Nanobody mutations at an interface with ribonuclease VapC

The target was the bacterial ribonuclease VapC.

Target sequence: MATLIDSSVLIAAERGQLDFDAIAIDEDVAISAMTASELLHGVHRARTPAQRHRRQAFLEGLMAQLPVIAFDLIVARVHASLWADLAKRGVAVGERALMIGATAIAKGYAVATRDERSFPKIPGLKVSRL

Starting nanobody, numbered sequentially along its chain: EVQLVESGGGLVKPGGSLRLSCAASGFTVSELIMAWFRQAPGKEREFVSAIRKSGRTYYADSVKGRFTISRDNAKNSLYLQMNSLRAEDTAVYYCAADFVIIRPNDPNVNWYYWGQGTLVTVSS

A model of the two together, with the target as the first chain:
Amino acid sequence: MATLIDSSVLIAAERGQLDFDAIAIDEDVAISAMTASELLHGVHRARTPAQRHRRQAFLEGLMAQLPVIAFDLIVARVHASLWADLAKRGVAVGERALMIGATAIAKGYAVATRDERSFPKIPGLKVSRL
Amino acid sequence: EVQLVESGGGLVKPGGSLRLSCAASGFTVSELIMAWFRQAPGKEREFVSAIRKSGRTYYADSVKGRFTISRDNAKNSLYLQMNSLRAEDTAVYYCAADFVIIRPNDPNVNWYYWGQGTLVTVSS
């Protein structure tokens, strides 16, 4: 099973709180473009040059070694369907989690995340906790 | 700023032993994946050994059983213990570090931080 890695896992890995790359050697892993955007945002939000450098080096190493899955029209169609379904059910899911979840469903991925609140609410999404 | 400084290279007879050190500054050695590479004259740089943040270790087939990678958090240093040295181990040895390396022995993977190298010569 291919696995789409959420920013919560990658942030923990960057901080040394888990060994993501040891996990990735045994699985087909990728990140969504939304996750790449979140990590790039964190580079721009760094408070010191040292922090910026650390975050940049981590992200560049990651993108050089993992596929980054675009939010294309195929993903957008799945996203729209999920969004309408959740609205009918009265279930709130964060916009970024829904975009990542739609990417995973559209491309046949599970999501690995430390976010126990948002991803489990998305119908049809397989979720792994790290 | 991140810096890696190798030491401990020198001349050693075949069958001998040598211990390389890599002093790190700008980060704690357990925060990054660290590795040793070597480059013999006229050859491409090749992977020798790596240690992950978790402590899991990797070795090139050519050095398994003879070389041991380790780190010492108190001294903020990476080590390579080299035993049963052979003439073909003659090379400049480099310390490397990165935040993310999925396959340490993949020759197409670029490591972010590099030391200057220390020369090891195995000769009679």
């Amino acid at each position: 099973m291919a696995t789409l890695i959420d920013s919560s896992v990658l942030i923990a890995a960057e901080r040394g709180q888990l060994d993501f790359d040891a996990i990735a050697i045994d699985e087909d892993v990728a990140i969504s473009a939304m996750t790449a955007s979140e990590l790039l945002h964190g580079v721009h939000r760094a408070r010191t040059p040292a922090q910026r450098h650390r975050r940049q080096a981590f992200l560049e190493g990651l993108m050089a070694q993992l596929p980054v899955i675009a939010f294309d029209l195929i993903v957008a169609r799945v996203h729209a369907s999920l969004w309408a379904d959740l609205a009918k059910r009265g279930v709130a899911v964060g916009e970024r989690a829904l975009m990542i979840g739609a990417t995973a469903i559209a491309k046949g991925y599970a999501v690995a995340t430390r976010d126990e609140r948002s991803f489990p609410k998305i119908p049809g999404l397989k979720v792994s906790r790290l | 700023e991140v810096q890696l400084v190798e030491s401990g290279g020198g001349l050693v007879k075949p069958g001998g032993s040598l211990r390389l050190s890599c002093a790190a500054s700008g980060f704690t050695v357990s925060e990054l994946i660290m590795a040793w590479f070597r480059q013999a004259p006229g050859k491409e740089r090749e992977f020798v050994s790596a240690i992950r943040k978790s402590g899991r270790t990797y070795y090139a087939d050519s050095v398994k059983g003879r070389f041991t990678i380790s780190r010492d958090n108190a001294k903020n240093s990476l080590y390579l213990q080299m035993n049963s040295l052979r003439a073909e181990d003659t090379a400049v040895y480099y310390c490397a570090a990165d935040f993310v390396i999925i396959r340490p022995n993949d020759p197409n993977v670029n490591w972010y931080y590099w030391g200057q190298g220390t020369l090891v010569t195995v000769s009679s």

No binding measurements enter this account; every structure and effect was predicted.

In round 1, with Val100Trp+Tyr112Ile, predicted binding was far lower than for the starting design, the first parent. In the binder's CDR3 loop, Val100 had rested against target Phe58, Gly61 and Leu62, with a backbone hydrogen bond to target Gln65, while Tyr112 had lain on target His53 and Ala57. The variant could not be placed reliably. Tryptophan may have been too bulky, but neither mutation was isolated, and both were dropped.

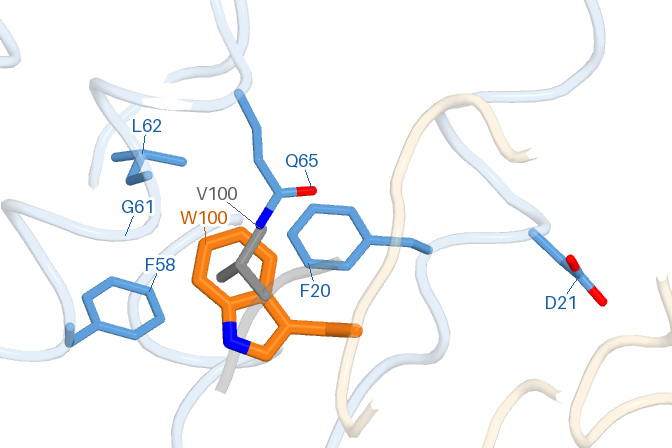
Val100Trp, with the old side chain in gray, the new in orange, and target residues including Phe58, Gly61 and Leu62 in blue. Dashes in these pictures mark polar contacts in a single prediction; the text counts only contacts that most of the models share.

In round 2, predicted affinity after Ile102Tyr+Arg103Ser+Tyr112Phe stood far below that of the parent, which was kept. Binder Ile102 had packed against target Asp21, Ala24 and Leu66 and hydrogen-bonded through its backbone to Gln65, whereas binder Arg103 had only grazed target Ile25 and Gln65. No dependable complex emerged. Crowding by the new tyrosine was one possibility, though any of the three mutations could have contributed.

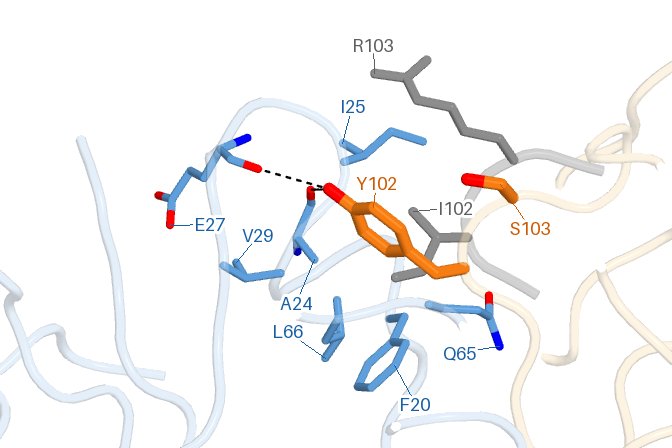
Ile102Tyr+Arg103Ser beside target Ala24, Ile25, Gln65 and Leu66.

Round 3, Lys53Arg, seemed to hurt modelled binding and was set aside. Lys53, in the binder's CDR2 loop, had donated a hydrogen bond to the backbone of target Ala13. With arginine, the binding mode became uncertain. Since the positive charge was preserved, the reach or shape of lysine's small amino tip probably mattered.

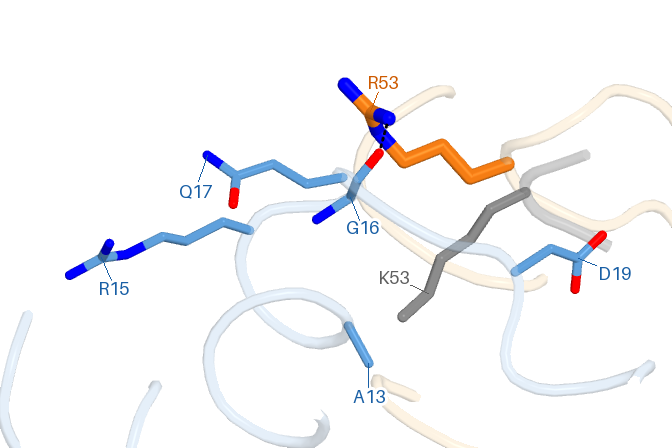
Lys53Arg near target Ala13, Arg15 and Gly16.

In round 4, the outcome of Ser54Asp was a large predicted loss of binding, so serine stayed. Binder Ser54 had sat against target Asp19, hydrogen-bonding to it through both side chain and backbone. The variant gave no trustworthy structure, but the chemistry suggested a cause: a hydroxyl that could donate to the target's carboxylate had become a second negative charge facing it.

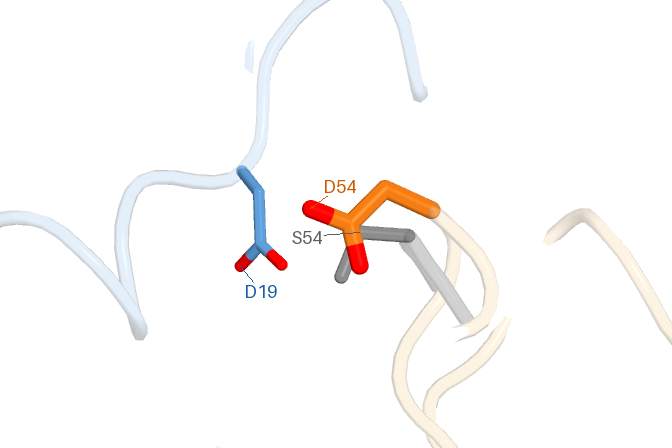
Ser54Asp next to target Asp19.

In round 5, the computed effect of Tyr58Met+Ile101Leu on binding was strongly negative, and the pair was discarded. Binder Tyr58 had only brushed target Ile25, and binder Ile101 had used its backbone to hydrogen-bond to target Asp21. Those contacts did not explain so large a loss, and the variant's position was too uncertain to interpret.

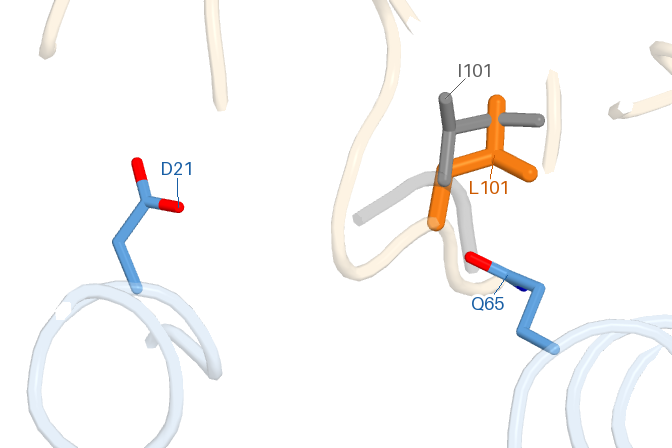
Ile101Leu with target Asp21 and Gln65.

For Phe99Tyr+Ile101Gly+Ile102Leu, in round 6, predicted binding was lower, and the parent remained. Binder Phe99 had lain against Arg54, Ala57 and Phe58 on a target helix, while the two isoleucines had supplied backbone hydrogen bonds to target Asp21 and Gln65. The new contacts could not be established. Glycine may have loosened the loop, or leucine's different branching may have fitted poorly, but the effects were inseparable.

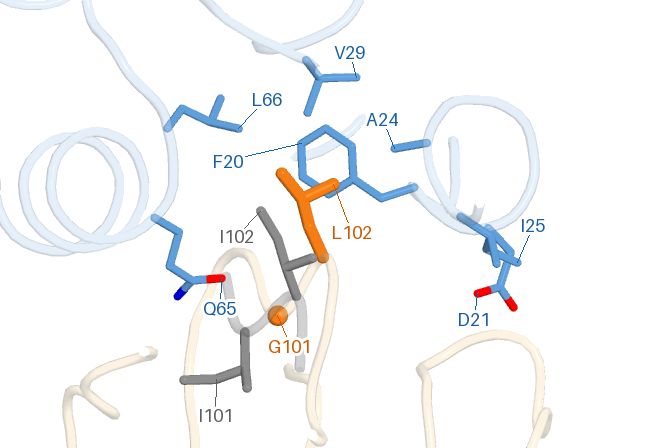
Ile101Gly+Ile102Leu near target Asp21, Ala24, Gln65 and Leu66.

In round 7, modelled affinity after Ser54Gln+Arg56Lys stood above that of the parent. Binder Gln54 gave up serine's hydrogen bonds to target Asp19 but still leaned on it, and reached the backbone of target Gly16 with a new hydrogen bond. Binder Arg56 had made no lasting contact, whereas Lys56 packed against target Asp21 and formed a salt bridge with it. Binder Arg52 stopped packing there. Either the longer polar side chain or the new charge pair could have helped, and this variant became the parent.

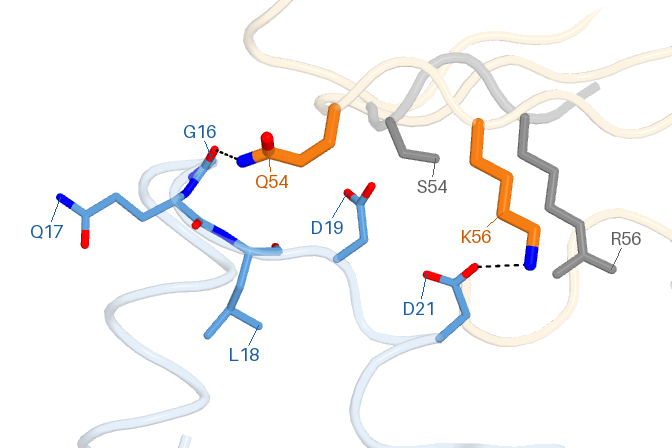
Ser54Gln+Arg56Lys beside target Gly16, Asp19 and Asp21.

Round 8, Gln54Arg+Gly55Lys+Val109His, appeared to help predicted binding. Binder Arg54 exchanged the bond to target Gly16 for packing along the target loop at Gln17, Leu18 and Asp19, and its backbone hydrogen-bonded to Asp19. Binder Lys55, like the glycine before it, found no steady partner, and His109 lay against target Gln65 as valine had. Target Asp21 lost its packing with binder Lys56 and a hydrogen bond from binder Tyr58. Broader loop coverage and extra positive charge near the aspartates plausibly outweighed those losses. All three mutations were carried forward, with none individually credited.

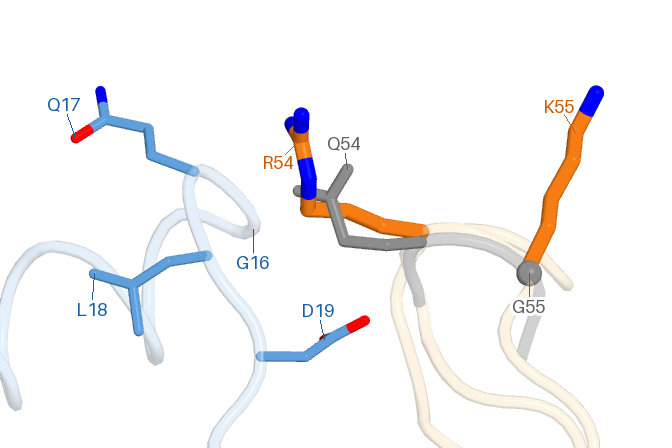
Gln54Arg+Gly55Lys along target Gly16, Gln17, Leu18 and Asp19.

In round 9, Tyr58Ile produced no real change in computed binding. Neither side chain at this binder position touched the target consistently, which fitted the result. Binder Lys56 regained its packing against target Asp21 without evident benefit, and the parent kept its tyrosine.

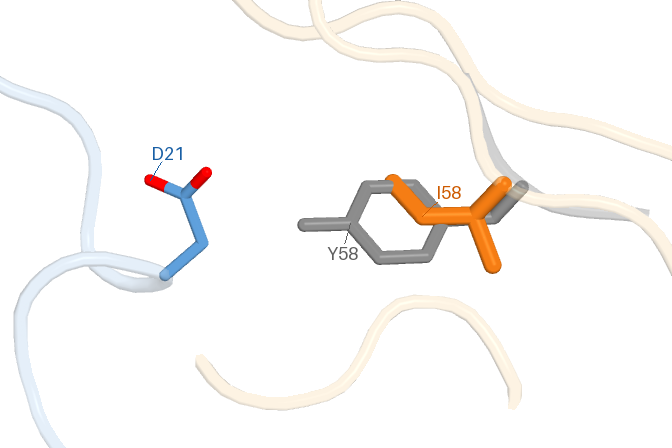
Tyr58Ile with target Asp21.

In round 10, the predicted effect of Ile102Pro+His109Tyr was strongly negative, and neither mutation was retained. In the parent, binder Ile102 had packed against target Phe20 and Gln65, with a backbone hydrogen bond to the latter, which binder His109 also touched. The variant had no well-defined placement. Proline lacks an amide hydrogen and restricts the backbone, so it may have disrupted that bond, although the tyrosine could also have interfered.

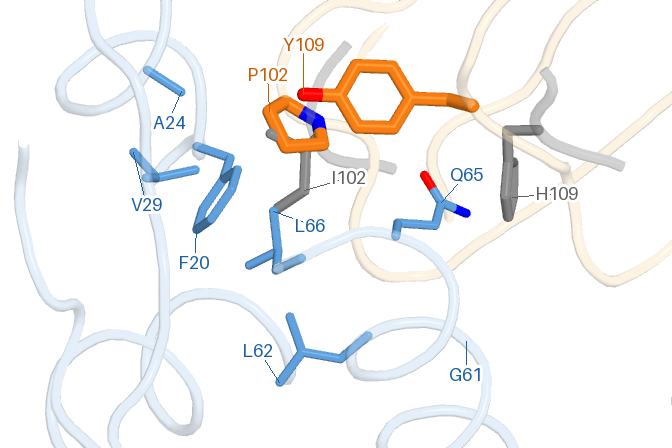
Ile102Pro+His109Tyr near target Phe20, Gln65 and Leu66.

For Tyr112Phe, in round 11, modelled binding was lower. Binder Tyr112 had hydrogen-bonded to target His53 and packed against His53 and Ala57; phenylalanine only skimmed them. Binder Lys56 again settled against target Asp21, without making up the difference. Because the mutation removed only a hydroxyl, that group probably helped hold the ring against the helix. Tyrosine was retained.

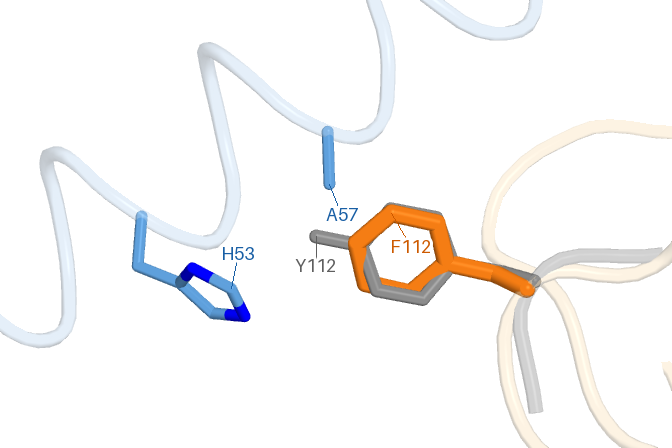
Tyr112Phe beside target His53 and Ala57.

In round 12, expected affinity after Ile102Trp fell far below that of the parent, which stayed in place. Isoleucine's contacts with target Phe20 and Gln65 gave way to a complex too uncertain to read. This single mutation showed that hydrophobic character alone was insufficient at binder position 102, perhaps because a broad indole could not fit while the backbone stayed within reach of target Gln65.

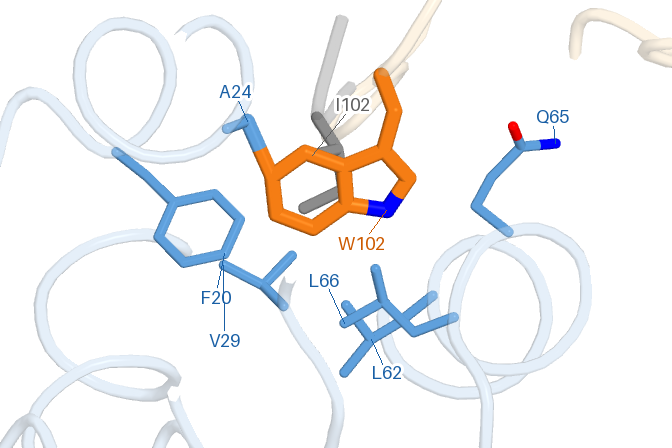
Ile102Trp among target Phe20, Ala24, Gln65 and Leu66.

Round 13, Val100Leu, looked very damaging to predicted binding and was dropped. Binder Leu100 kept valine's contacts with target Phe20, Phe58 and Leu62 and the backbone hydrogen bond to Gln65, but no longer packed against target Gly61. A glycine leaves a shallow hollow on a helix, which short, beta-branched valine may have fitted more closely. Even so, the visible change was small for such a large loss.

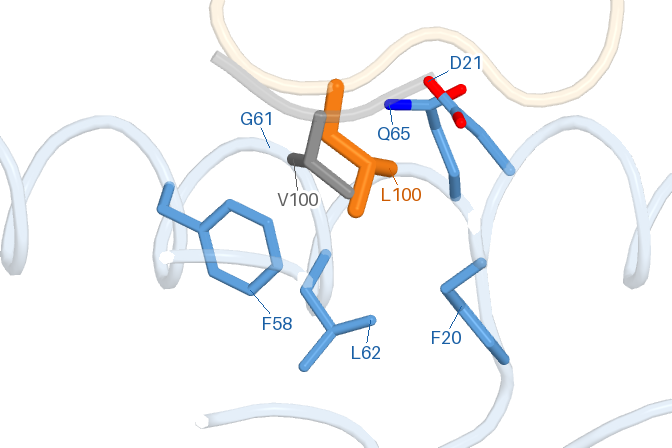
Val100Leu among target Phe20, Phe58, Gly61 and Leu62.

In round 14, the outcome of Phe99Met+Tyr112His was a large loss of computed binding, leaving the parent unchanged. Binder Met99 touched target Arg54, Ala57 and Phe58 as phenylalanine had, but binder His112 lost tyrosine's hold on target His53 and Ala57. Renewed packing of binder Lys56 against target Asp21 did not compensate. The lost contacts echoed round 11, though removing the aromatic ring at 99 may also have been costly.

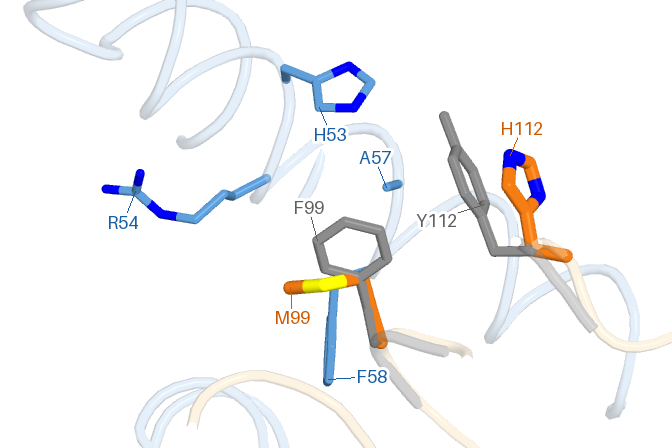
Phe99Met+Tyr112His beside target His53, Arg54, Ala57 and Phe58.

In round 15, the modelled effect of Arg54Tyr+Val100Leu was strongly negative, and the pair was rejected. Binder Arg54 had covered target Gln17 to Asp19, and Val100 had occupied the hydrophobic patch around target Gly61. No reliable arrangement was found for their replacements. Since Val100Leu alone had already caused a large predicted loss, this round said little about tyrosine at 54.

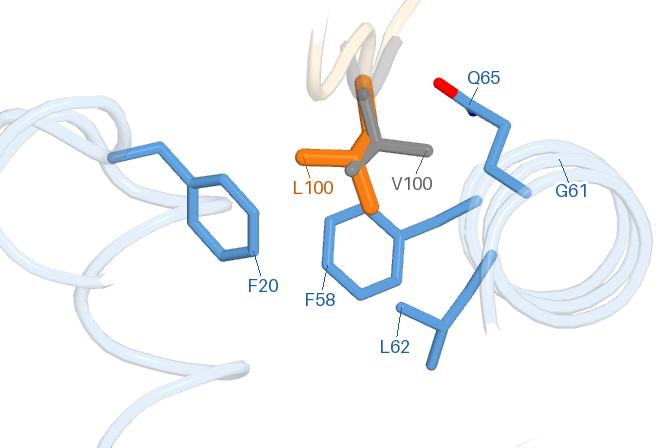
Val100Leu with target Phe20, Phe58, Gly61, Leu62 and Gln65.

For Tyr113Pro, in round 16, predicted binding was far lower, and tyrosine stayed. Binder Tyr113 had made only glancing contact with target His53 in the parent, too little to explain the result. The variant's placement was unresolved, but proline may have distorted the base of CDR3 and displaced neighbouring Tyr112.

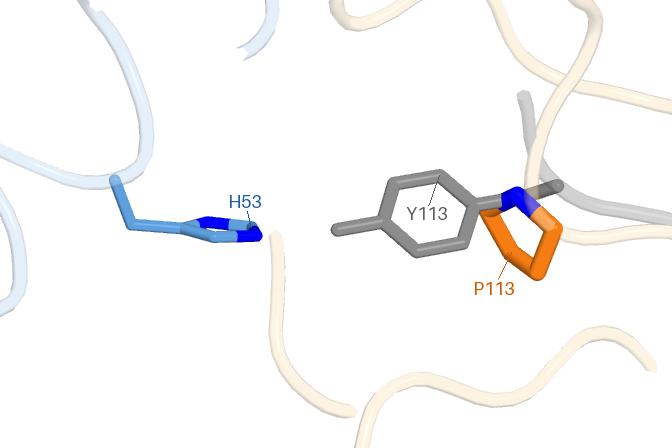
Tyr113Pro, laid onto the parent's pose, near target His53.

In round 17, predicted affinity after Phe99Tyr stood above that of the parent. Binder Tyr99 preserved the ring's packing against target Arg54, Ala57 and Phe58 and added a hydrogen bond to target His53, the likely source of the gain. The mutation was kept. It had also been part of the losing combination in round 6, which suggested that the accompanying mutations, or the different parent, had masked its value.

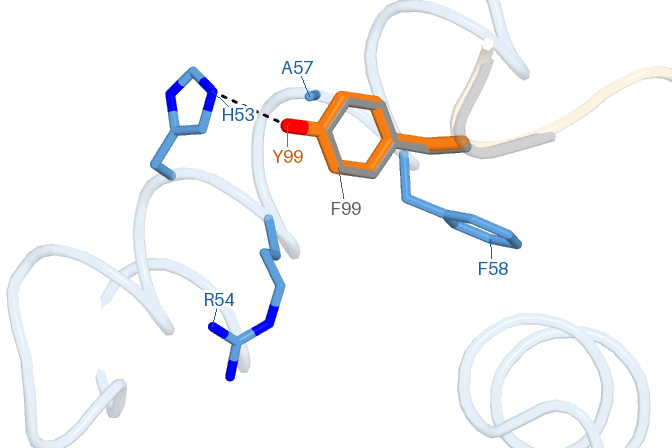
Phe99Tyr beside target His53, Arg54, Ala57 and Phe58.

The round 17 variant was the best overall, differing from the start by Ser54Arg+Gly55Lys+Arg56Lys+Phe99Tyr+Val109His. Its predicted binding was far better than that of the starting design, and its interface was modelled with moderate confidence.

Final sequence: EVQLVESGGGLVKPGGSLRLSCAASGFTVSELIMAWFRQAPGKEREFVSAIRKRKKTYYADSVKGRFTISRDNAKNSLYLQMNSLRAEDTAVYYCAADYVIIRPNDPNHNWYYWGQGTLVTVSS

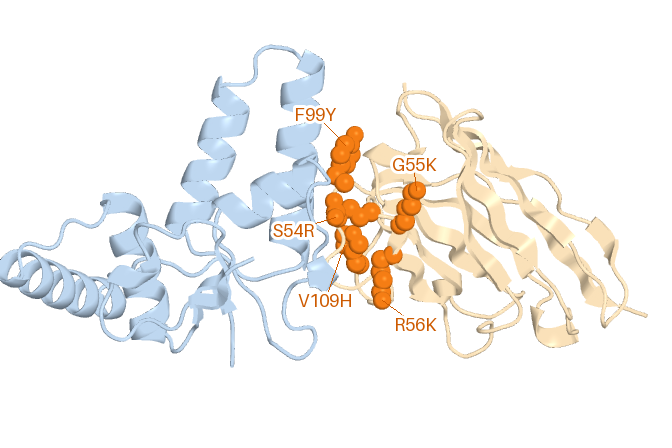
The whole final complex, with the target in pale blue, the binder in pale orange, and side chains that differ from the start as orange spheres.

Taken together, the predictions favored a binder with closely fitted aliphatic residues at the centre of CDR3. Val100 lay against target Phe20, Phe58, Gly61 and Leu62, and Ile102 against target Phe20, Gln65 and Leu66. Both hydrogen-bonded through their backbones to target Gln65, which binder His109 also touched. Beside them, the predictions favored tyrosines at binder positions 99, 112 and 113, offering rings for packing and hydroxyls for hydrogen bonding around target His53 and Ala57.

In CDR2, the predictions favored long, positively charged side chains: Arg52 against target Asp19, Lys53 bonding to the backbone of target Ala13 and Glu14, and Arg54 stretched along target Gly16 to Asp19. Binder position 58 tolerated isoleucine. The changes the predictions argued against were a negative charge at 54, arginine at 53, larger side chains at 100 or 102, loss of the hydroxyl at 112, and proline at 113 and probably at 102.